# Mutations in a minibinder against a Dickeya DUF2732 protein

The target is a DUF2732 family protein from Dickeya. Its binding site is mostly helical, with alanine, leucine, isoleucine and phenylalanine side chains set among polar residues.

Target sequence: MLTIGDAYHQRLLEESRQHTLTQAINQARLEEKAHAATLFSSRLDRLAAHAQKENMSSAEIIELLRQEADRFQNQVGEQIDG

The binder is a 65-residue miniprotein that lays two helices across this site.

Starting sequence: SERKRQLGIEMTQQGINALDTILSMAEKKLAVAGEGEAKEPLTAMSIAIKLSDRLKKEKQEFINS

Computed backbone of the complex, before any changes:
Amino acid sequence: MLTIGDAYHQRLLEESRQHTLTQAINQARLEEKAHAATLFSSRLDRLAAHAQKENMSSAEIIELLRQEADRFQNQVGEQIDG
Amino acid sequence: SERKRQLGIEMTQQGINALDTILSMAEKKLAVAGEGEAKEPLTAMSIAIKLSDRLKKEKQEFINS
Repeated sequence: MLTIGDAYHQRLLEESRQHTLTQAINQARLEEKAHAATLFSSRLDRLAAHAQKENMSSAEIIELLRQEADRFQNQVGEQIDG
Repeated sequence: SERKRQLGIEMTQQGINALDTILSMAEKKLAVAGEGEAKEPLTAMSIAIKLSDRLKKEKQEFINS
């Protein structure tokens, strides 16, 4: 027969396991977001440098910005309206 | 990890800075735009501002993580 104290200890063990799993998921999400930010920002940095060097038109800038936004949206599951 | 958190902060800031450069270019193109030519520079500015605001939000999320 399980006592109230046994049920309490089983709840604490389950809560600890859930906390550990949650922490691992959050860490993985942080790493994915950092990687996505790295890719996106590196491409933006190259775009800005190229646009400045070549005096790119507004139409060219729009097209390339939208391409990079779409890549970033696909990596993080968010949509950017233009 | 703390290294990944700091990387996120630094990389979002790098993206924000790149978008500021792009925004400045679009502003200059707007300033010299002839009649009927303002739409494209304004569109470029709008996109850059939206992306910059999103990166600022993500930077803050890294700071708070």

All structures and binding effects described here are computed predictions, not experimental measurements. Each candidate adds two mutations to the running best, initially the starting design, and they are carried forward only if predicted binding improves.

## 1. P41->S and I47->K

Relative to the running best, P41->S with I47->K makes the predicted interaction with the target much weaker. Binder I47, in helix 2, lies against target I62, L65 and R66, while binder P41 only grazes target S58. The variant cannot be placed reliably, plausibly because lysine brings a charge into a largely hydrophobic patch.

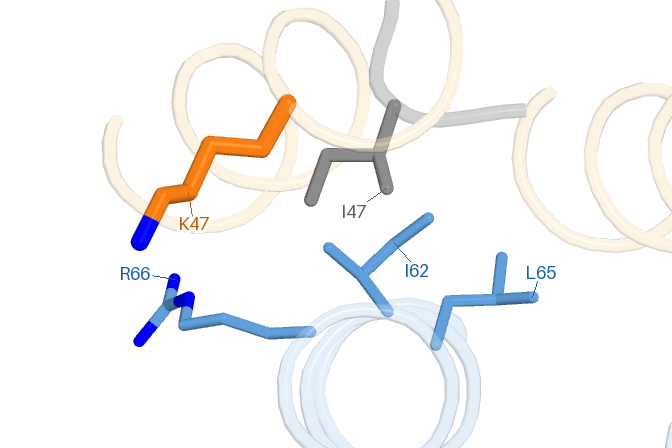
I47->K beside target I62, L65 and R66, with the old side chain gray, the new one orange and target residues blue. Each close-up shows one of several predicted models, with close polar atoms joined by dashes; the description keeps to bonds found in a majority of the models.

## 2. A18->Y and S65->N

With A18->Y and S65->N, the binder is predicted to rank far below the running best. Binder A18, in helix 1, rests on target L44, and the binder's terminal S65 hardly reaches target L30. No dependable complex emerges, which suggests that a tyrosine ring may not fit where the alanine methyl sits.

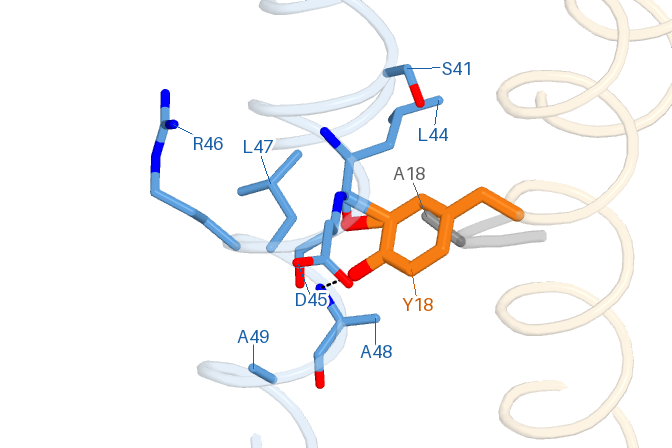
A18->Y among target S41, L44, D45 and A48.

## 3. K4->T and M11->A

When K4->T and M11->A are introduced, the modelled complex is much tighter, and this candidate becomes the running best. In helix 1, binder T4 keeps the lysine's contact with target E31, adds packing against target L30 and hydrogen-bonds to target Q27. Binder A11, like the methionine, touches target A37 and T38 and makes a backbone hydrogen bond to target S41. Binder P41 also settles against target S58. Threonine's hydroxyl and methyl groups seem suited to its mixed polar and nonpolar surroundings, although either mutation could contribute.

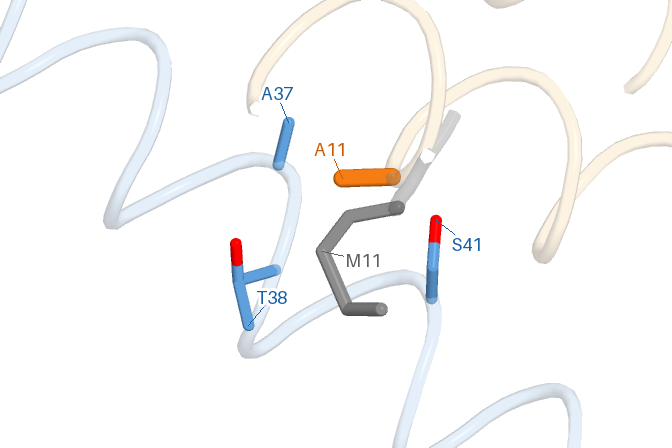
M11->A facing target A37, T38 and S41.

## 4. E40->K and S65->Q

In predicted binding, the E40->K, S65->Q variant is essentially unchanged, so it is not retained. Binder residue 40 leans on target I62 with either charge, perhaps because both side chains offer a hydrocarbon stem. Binder Q65 meets target L30 more fully than serine does, without evident benefit.

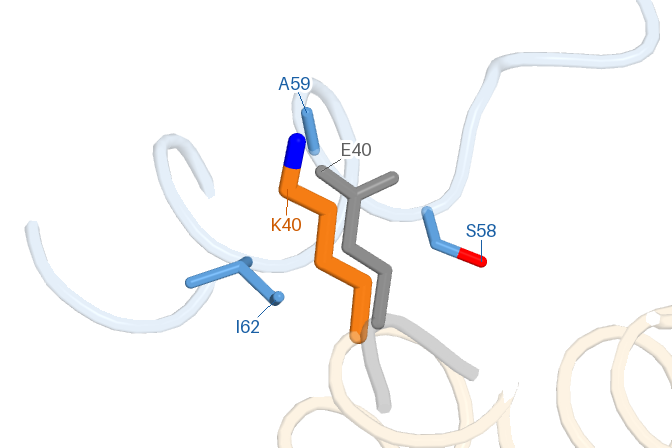
E40->K near target S58, A59 and I62.

## 5. A11->E and P41->A

Between the running best and the A11->E, P41->A variant, the better predicted binder is the running best, by a wide margin. Binder E11 still touches target A37 and T38 and hydrogen-bonds to target S41, but binder Q14 and G15 lose their contacts with that serine. Binder A41 only brushes target S58, from which binder K29 also withdraws. Partly burying a carboxylate may cost more than its hydrogen bond repays.

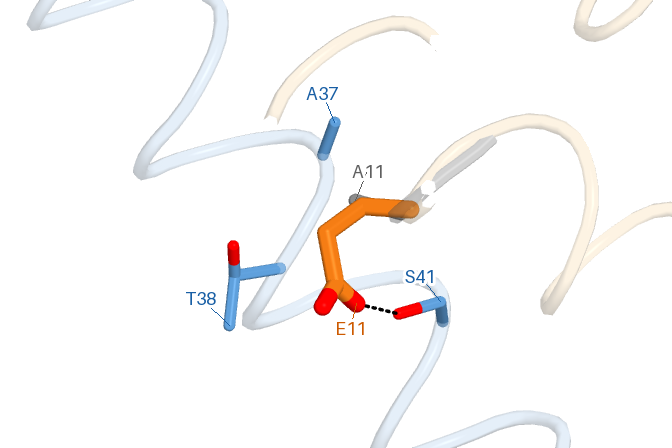
A11->E opposite target A37, T38 and S41.

## 6. I22->M and T43->D

Together, I22->M and T43->D are predicted to reduce affinity. Binder I22, in helix 1, sits among target L47, A48 and L65, whereas methionine misses L47. Binder D43 stays against target I62 as threonine does, but sets a charge beside that nonpolar side chain. Either effect could account for the decline.

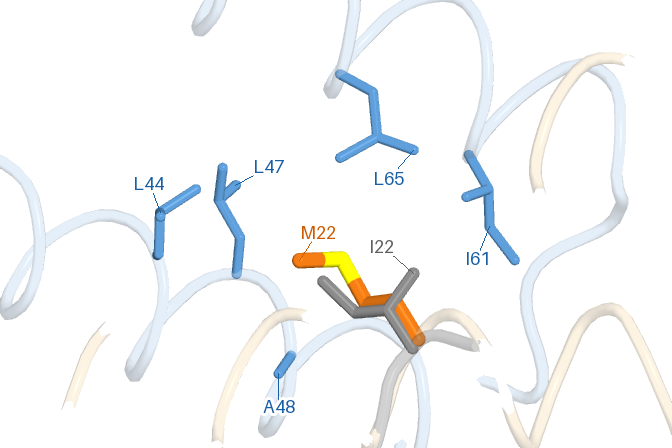
I22->M with target L44, L47, A48, I61 and L65.

## 7. P41->L and A44->M

Relative to the running best, P41->L with A44->M leaves the predicted interaction about as strong. In helix 2, binder M44 engages target S58, I61 and I62, which alanine scarcely reaches, while binder L41 largely gives up proline's contact with target S58. Nearby, binder L51 gains target L65 as binder I22 loses it, and binder K29 loses its hydrogen bond to the target M56 backbone. Gains and losses appear to cancel, and the running best stands.

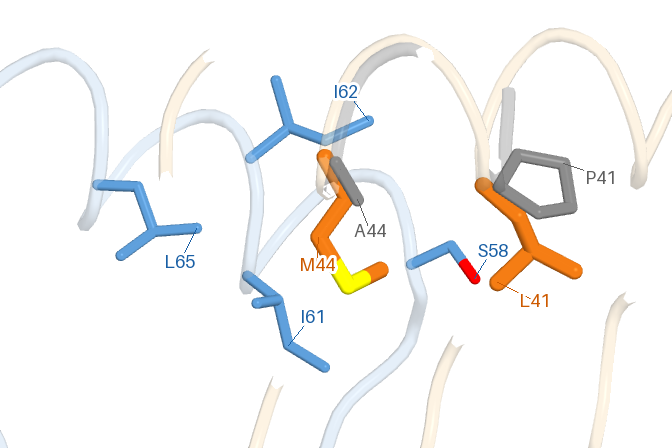
A44->M and P41->L beside target S58, I61, I62 and L65.

## 8. A18->G and I22->L

With A18->G and I22->L, the binder is expected to rank below the running best. Binder G18 loses alanine's packing against target L44 and D45, and glycine generally destabilizes helices. Binder L22 keeps target A48 but loses target L47 and L65. New contacts from binder M25 to target N55 and I61 apparently do not offset this thinner central packing.

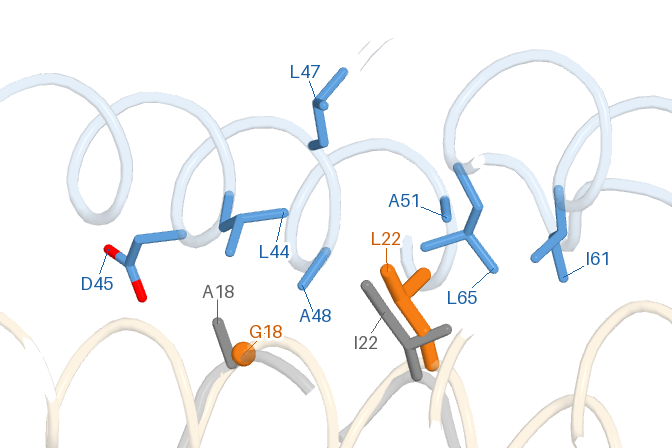
I22->L and A18->G against target L44, D45, L47, A48 and L65.

## 9. A44->W and S65->M

When A44->W and S65->M are introduced, the modelled complex is much weaker. Both replace marginal contacts with fuller ones: binder W44 covers target S58, I61, I62 and L65, and binder M65 meets target L30 and K33. However, binder K29 loses its hold on target M56, S57 and S58. The rigid indole may wedge this end of the interface apart.

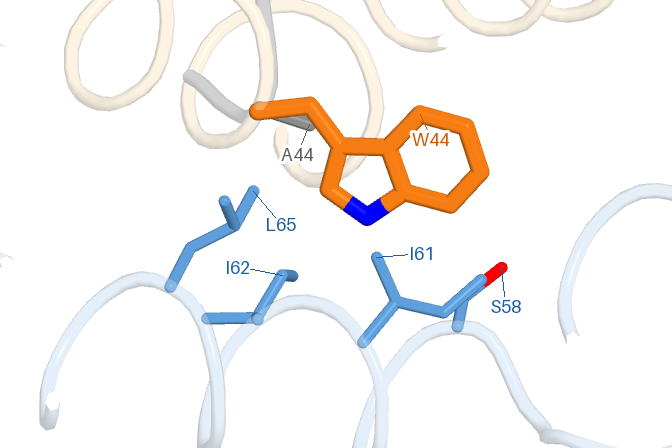
A44->W next to target S58, I61, I62 and L65.

## 10. A18->F and P41->Q

In predicted binding, the A18->F, P41->Q variant is severely impaired. In the running best, binder A18 fits against target L44 and D45, and binder P41 against target S58. The variant has no trustworthy bound arrangement, echoing candidate 2 and again suggesting too little room for an aromatic ring at binder position 18.

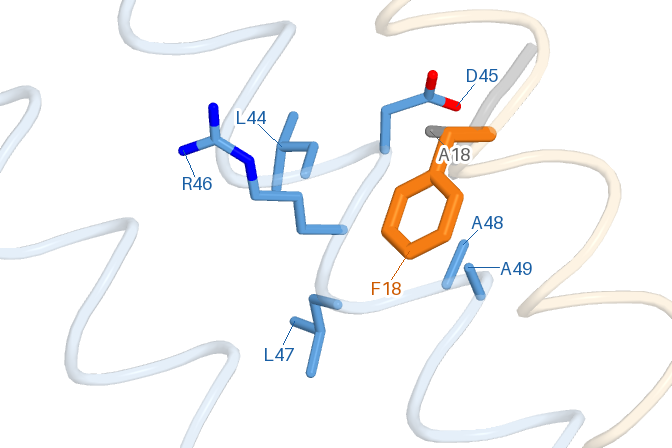
A18->F overlaid on the earlier design's pose, near target L44, D45 and A48.

## 11. T4->R and P41->Q

Between the running best and the T4->R, P41->Q variant, the running best is predicted to bind far better. Binder R4 forms a salt bridge with target E31 but forfeits threonine's hydrogen bond to target Q27 and its packing against target L30. Binder Q41 replaces proline's packing with a hydrogen bond to target S58, while binder K29 detaches from target M56, S57 and S58. The new polar contacts seem a poor exchange for those lost.

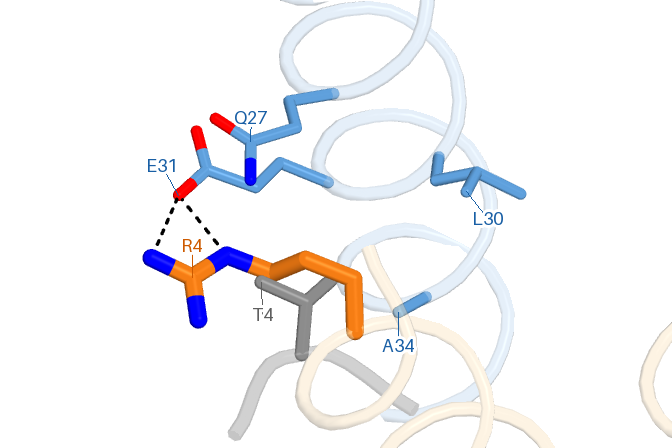
T4->R among target Q27, L30, E31 and A34.

## 12. A11->E and I22->L

Together, A11->E and I22->L sharply reduce predicted affinity. Binder E11 again touches target A37 and T38, hydrogen-bonding to target S41 through its side chain where alanine uses its backbone. Binder L22 retains target L47 and A48 but misses target L65, as in candidate 8. Both the added charge and leucine's different branching are plausible causes.

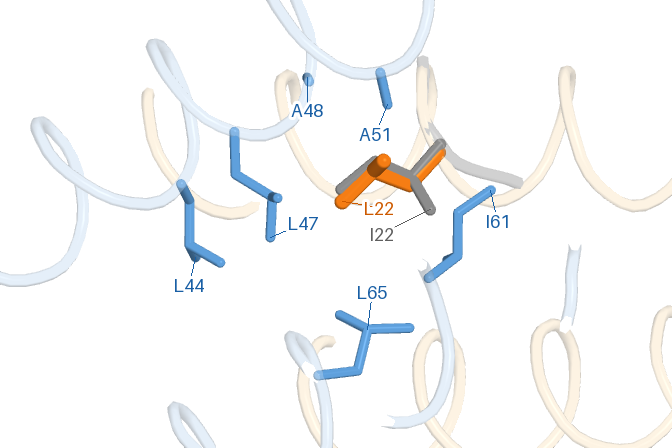
I22->L surrounded by target L44, L47, A48 and L65.

## 13. E40->K and R54->S

Relative to the running best, E40->K with R54->S makes the predicted interaction stronger, and both mutations are carried forward. Binder K40 and S54 keep their predecessors' contacts with target I62 and F72, respectively. The differences lie elsewhere on helix 2: binder I47 reaches target G82, binder K50 hydrogen-bonds to the target D81 backbone, and binder L51 gains target F72 as binder E58 releases it.

Removing the long arginine may let the target's C-terminal tail approach. The neutral result for E40->K in candidate 4 fits that reading, though neither mutation is tested alone.

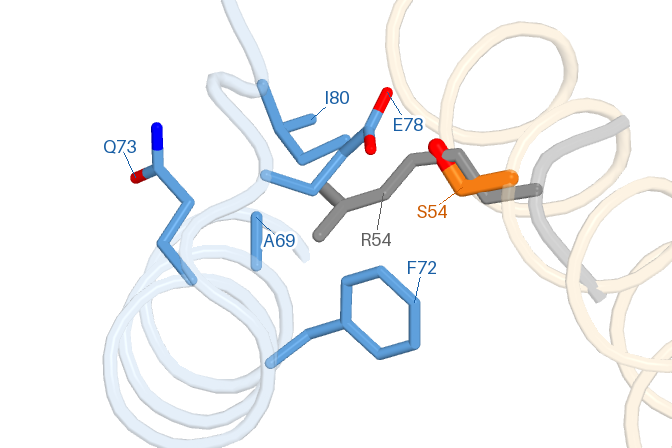
R54->S near target A69, F72, Q73, E78 and I80.

## 14. M25->I and F62->Q

With M25->I and F62->Q, the binder is predicted to rank alongside the running best, which stays in place. Binder I25 preserves methionine's packing against target A51 and Q52. Binder Q62 makes no lasting contact, whereas phenylalanine lies on target L30, K33 and A34. A new hydrogen bond from binder K29 to target N55 may compensate in part, or the ring may contribute little.

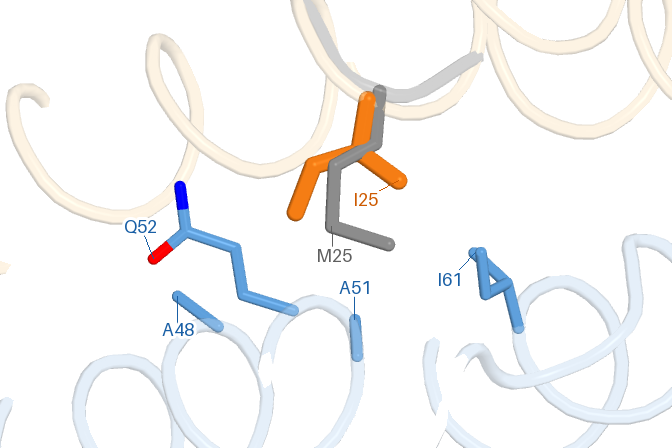
M25->I beside target A48, A51, Q52 and I61.

## 15. K50->M and L55->E

When K50->M and L55->E are introduced, the complex is predicted to be far weaker. Methionine cannot supply the hydrogen bond from binder K50 to the target D81 backbone, and glutamate puts a charge where binder L55 nestles against target F40 and F72. Either could be damaging, but the variant's placement is too uncertain to assign new contacts.

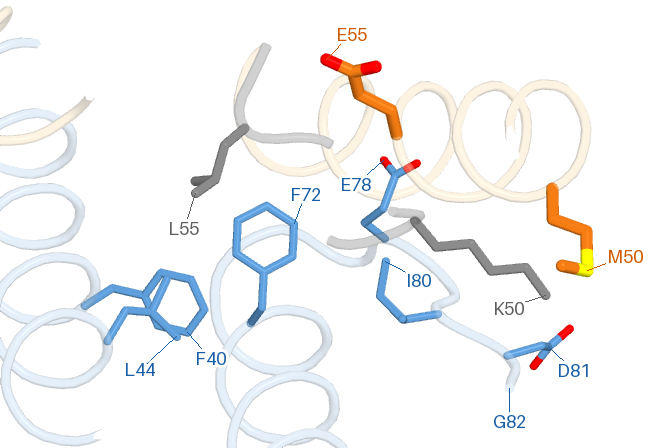
L55->E and K50->M overlaid on the earlier design's pose, with target F40, F72, I80 and D81.

## 16. A11->Q and M25->Q

In predicted binding, the A11->Q, M25->Q variant is about unchanged, and it is not kept. Binder Q11 maintains contact with target A37 and T38 and hydrogen-bonds to target S41, although binder G15 loses its own bond to that serine. Binder Q25 takes methionine's place on target A51 and Q52. Because glutamine resembles glutamate in shape, the result suggests that any penalty from A11->E reflects charge more than size.

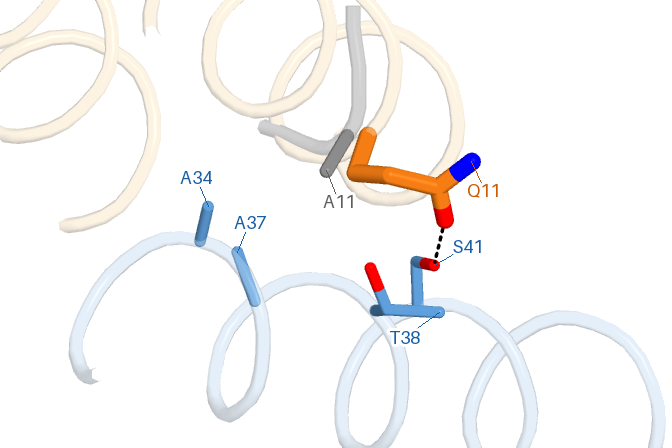
A11->Q facing target A34, A37, T38 and S41.

## 17. A11->M and M25->I

Between the running best and the A11->M, M25->I variant, neither is predicted to bind clearly better, so the running best remains. Binder M11 still meets target A37 and T38, and binder I25 still meets target A51 and Q52, but backbone hydrogen bonds to target S41 disappear. That methionine returns at little apparent cost hints that K4->T matters more in candidate 3, although the other mutations prevent a direct comparison.

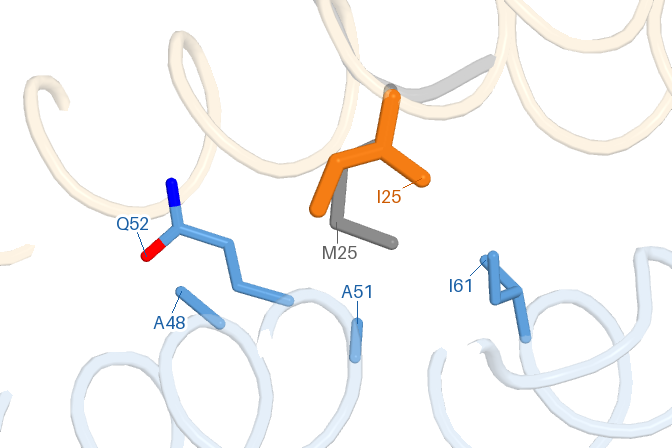
M25->I opposite target A48, A51, Q52 and I61.

## 18. A18->N and A48->I

Together, A18->N and A48->I greatly reduce predicted affinity. Binder N18 keeps alanine's contacts with target L44 and D45 and adds a hydrogen bond to the target S41 backbone. Binder I48 presses on target L65, which alanine only skims. Meanwhile, binder L51 and S54 both lose target F72, so the larger side chains may shift helix 2 away from that ring.

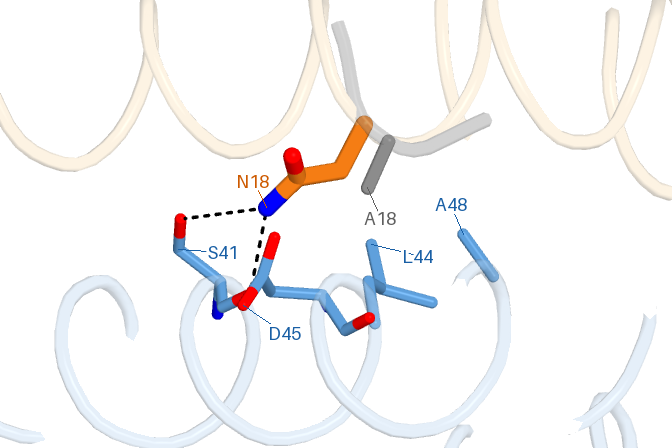
A18->N among target S41, L44, D45 and A48.

## The best design and what the target favors

Candidate 13 is the best design overall. It carries K4->T, M11->A, E40->K and R54->S, has a confidently modelled interface and is predicted to bind far better than the starting design.

Final sequence: SERTRQLGIEATQQGINALDTILSMAEKKLAVAGEGEAKKPLTAMSIAIKLSDSLKKEKQEFINS

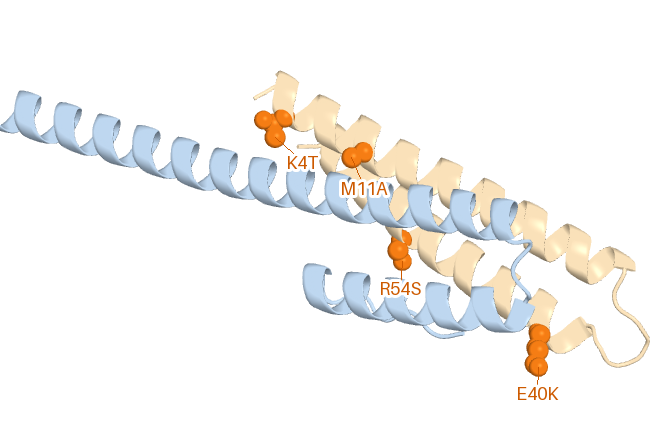
The whole final complex, with the target pale blue, the binder pale orange and side chains that differ from the start as orange spheres.

Because mutations come in pairs, preferences at single positions are inferences. The predictions favor a hydrophobic core, with binder I22 on target L47, A48 and L65, binder I47 on target L65, and binder L51 and L55 on target F40 and F72. Around it, they favor hydrogen bonds from binder T4 to target Q27 and from binder K29 and K50 to the target backbone. Alanine suits binder position 18, and serine at 54 does well alongside lysine at 40. Binder positions 11 and 25 accept several uncharged side chains, 40 accepts either charge, and 62 tolerates glutamine.

On the binder, the predictions argue against glutamate at 11 or 55, lysine at 47, arginine at 4, tryptophan at 44, leucine or methionine at 22, and either enlarging or removing the methyl group at 18. Overall, they favor side chains that fit the available space and preserve neighboring contacts over ones that add local contacts at the expense of the wider interface.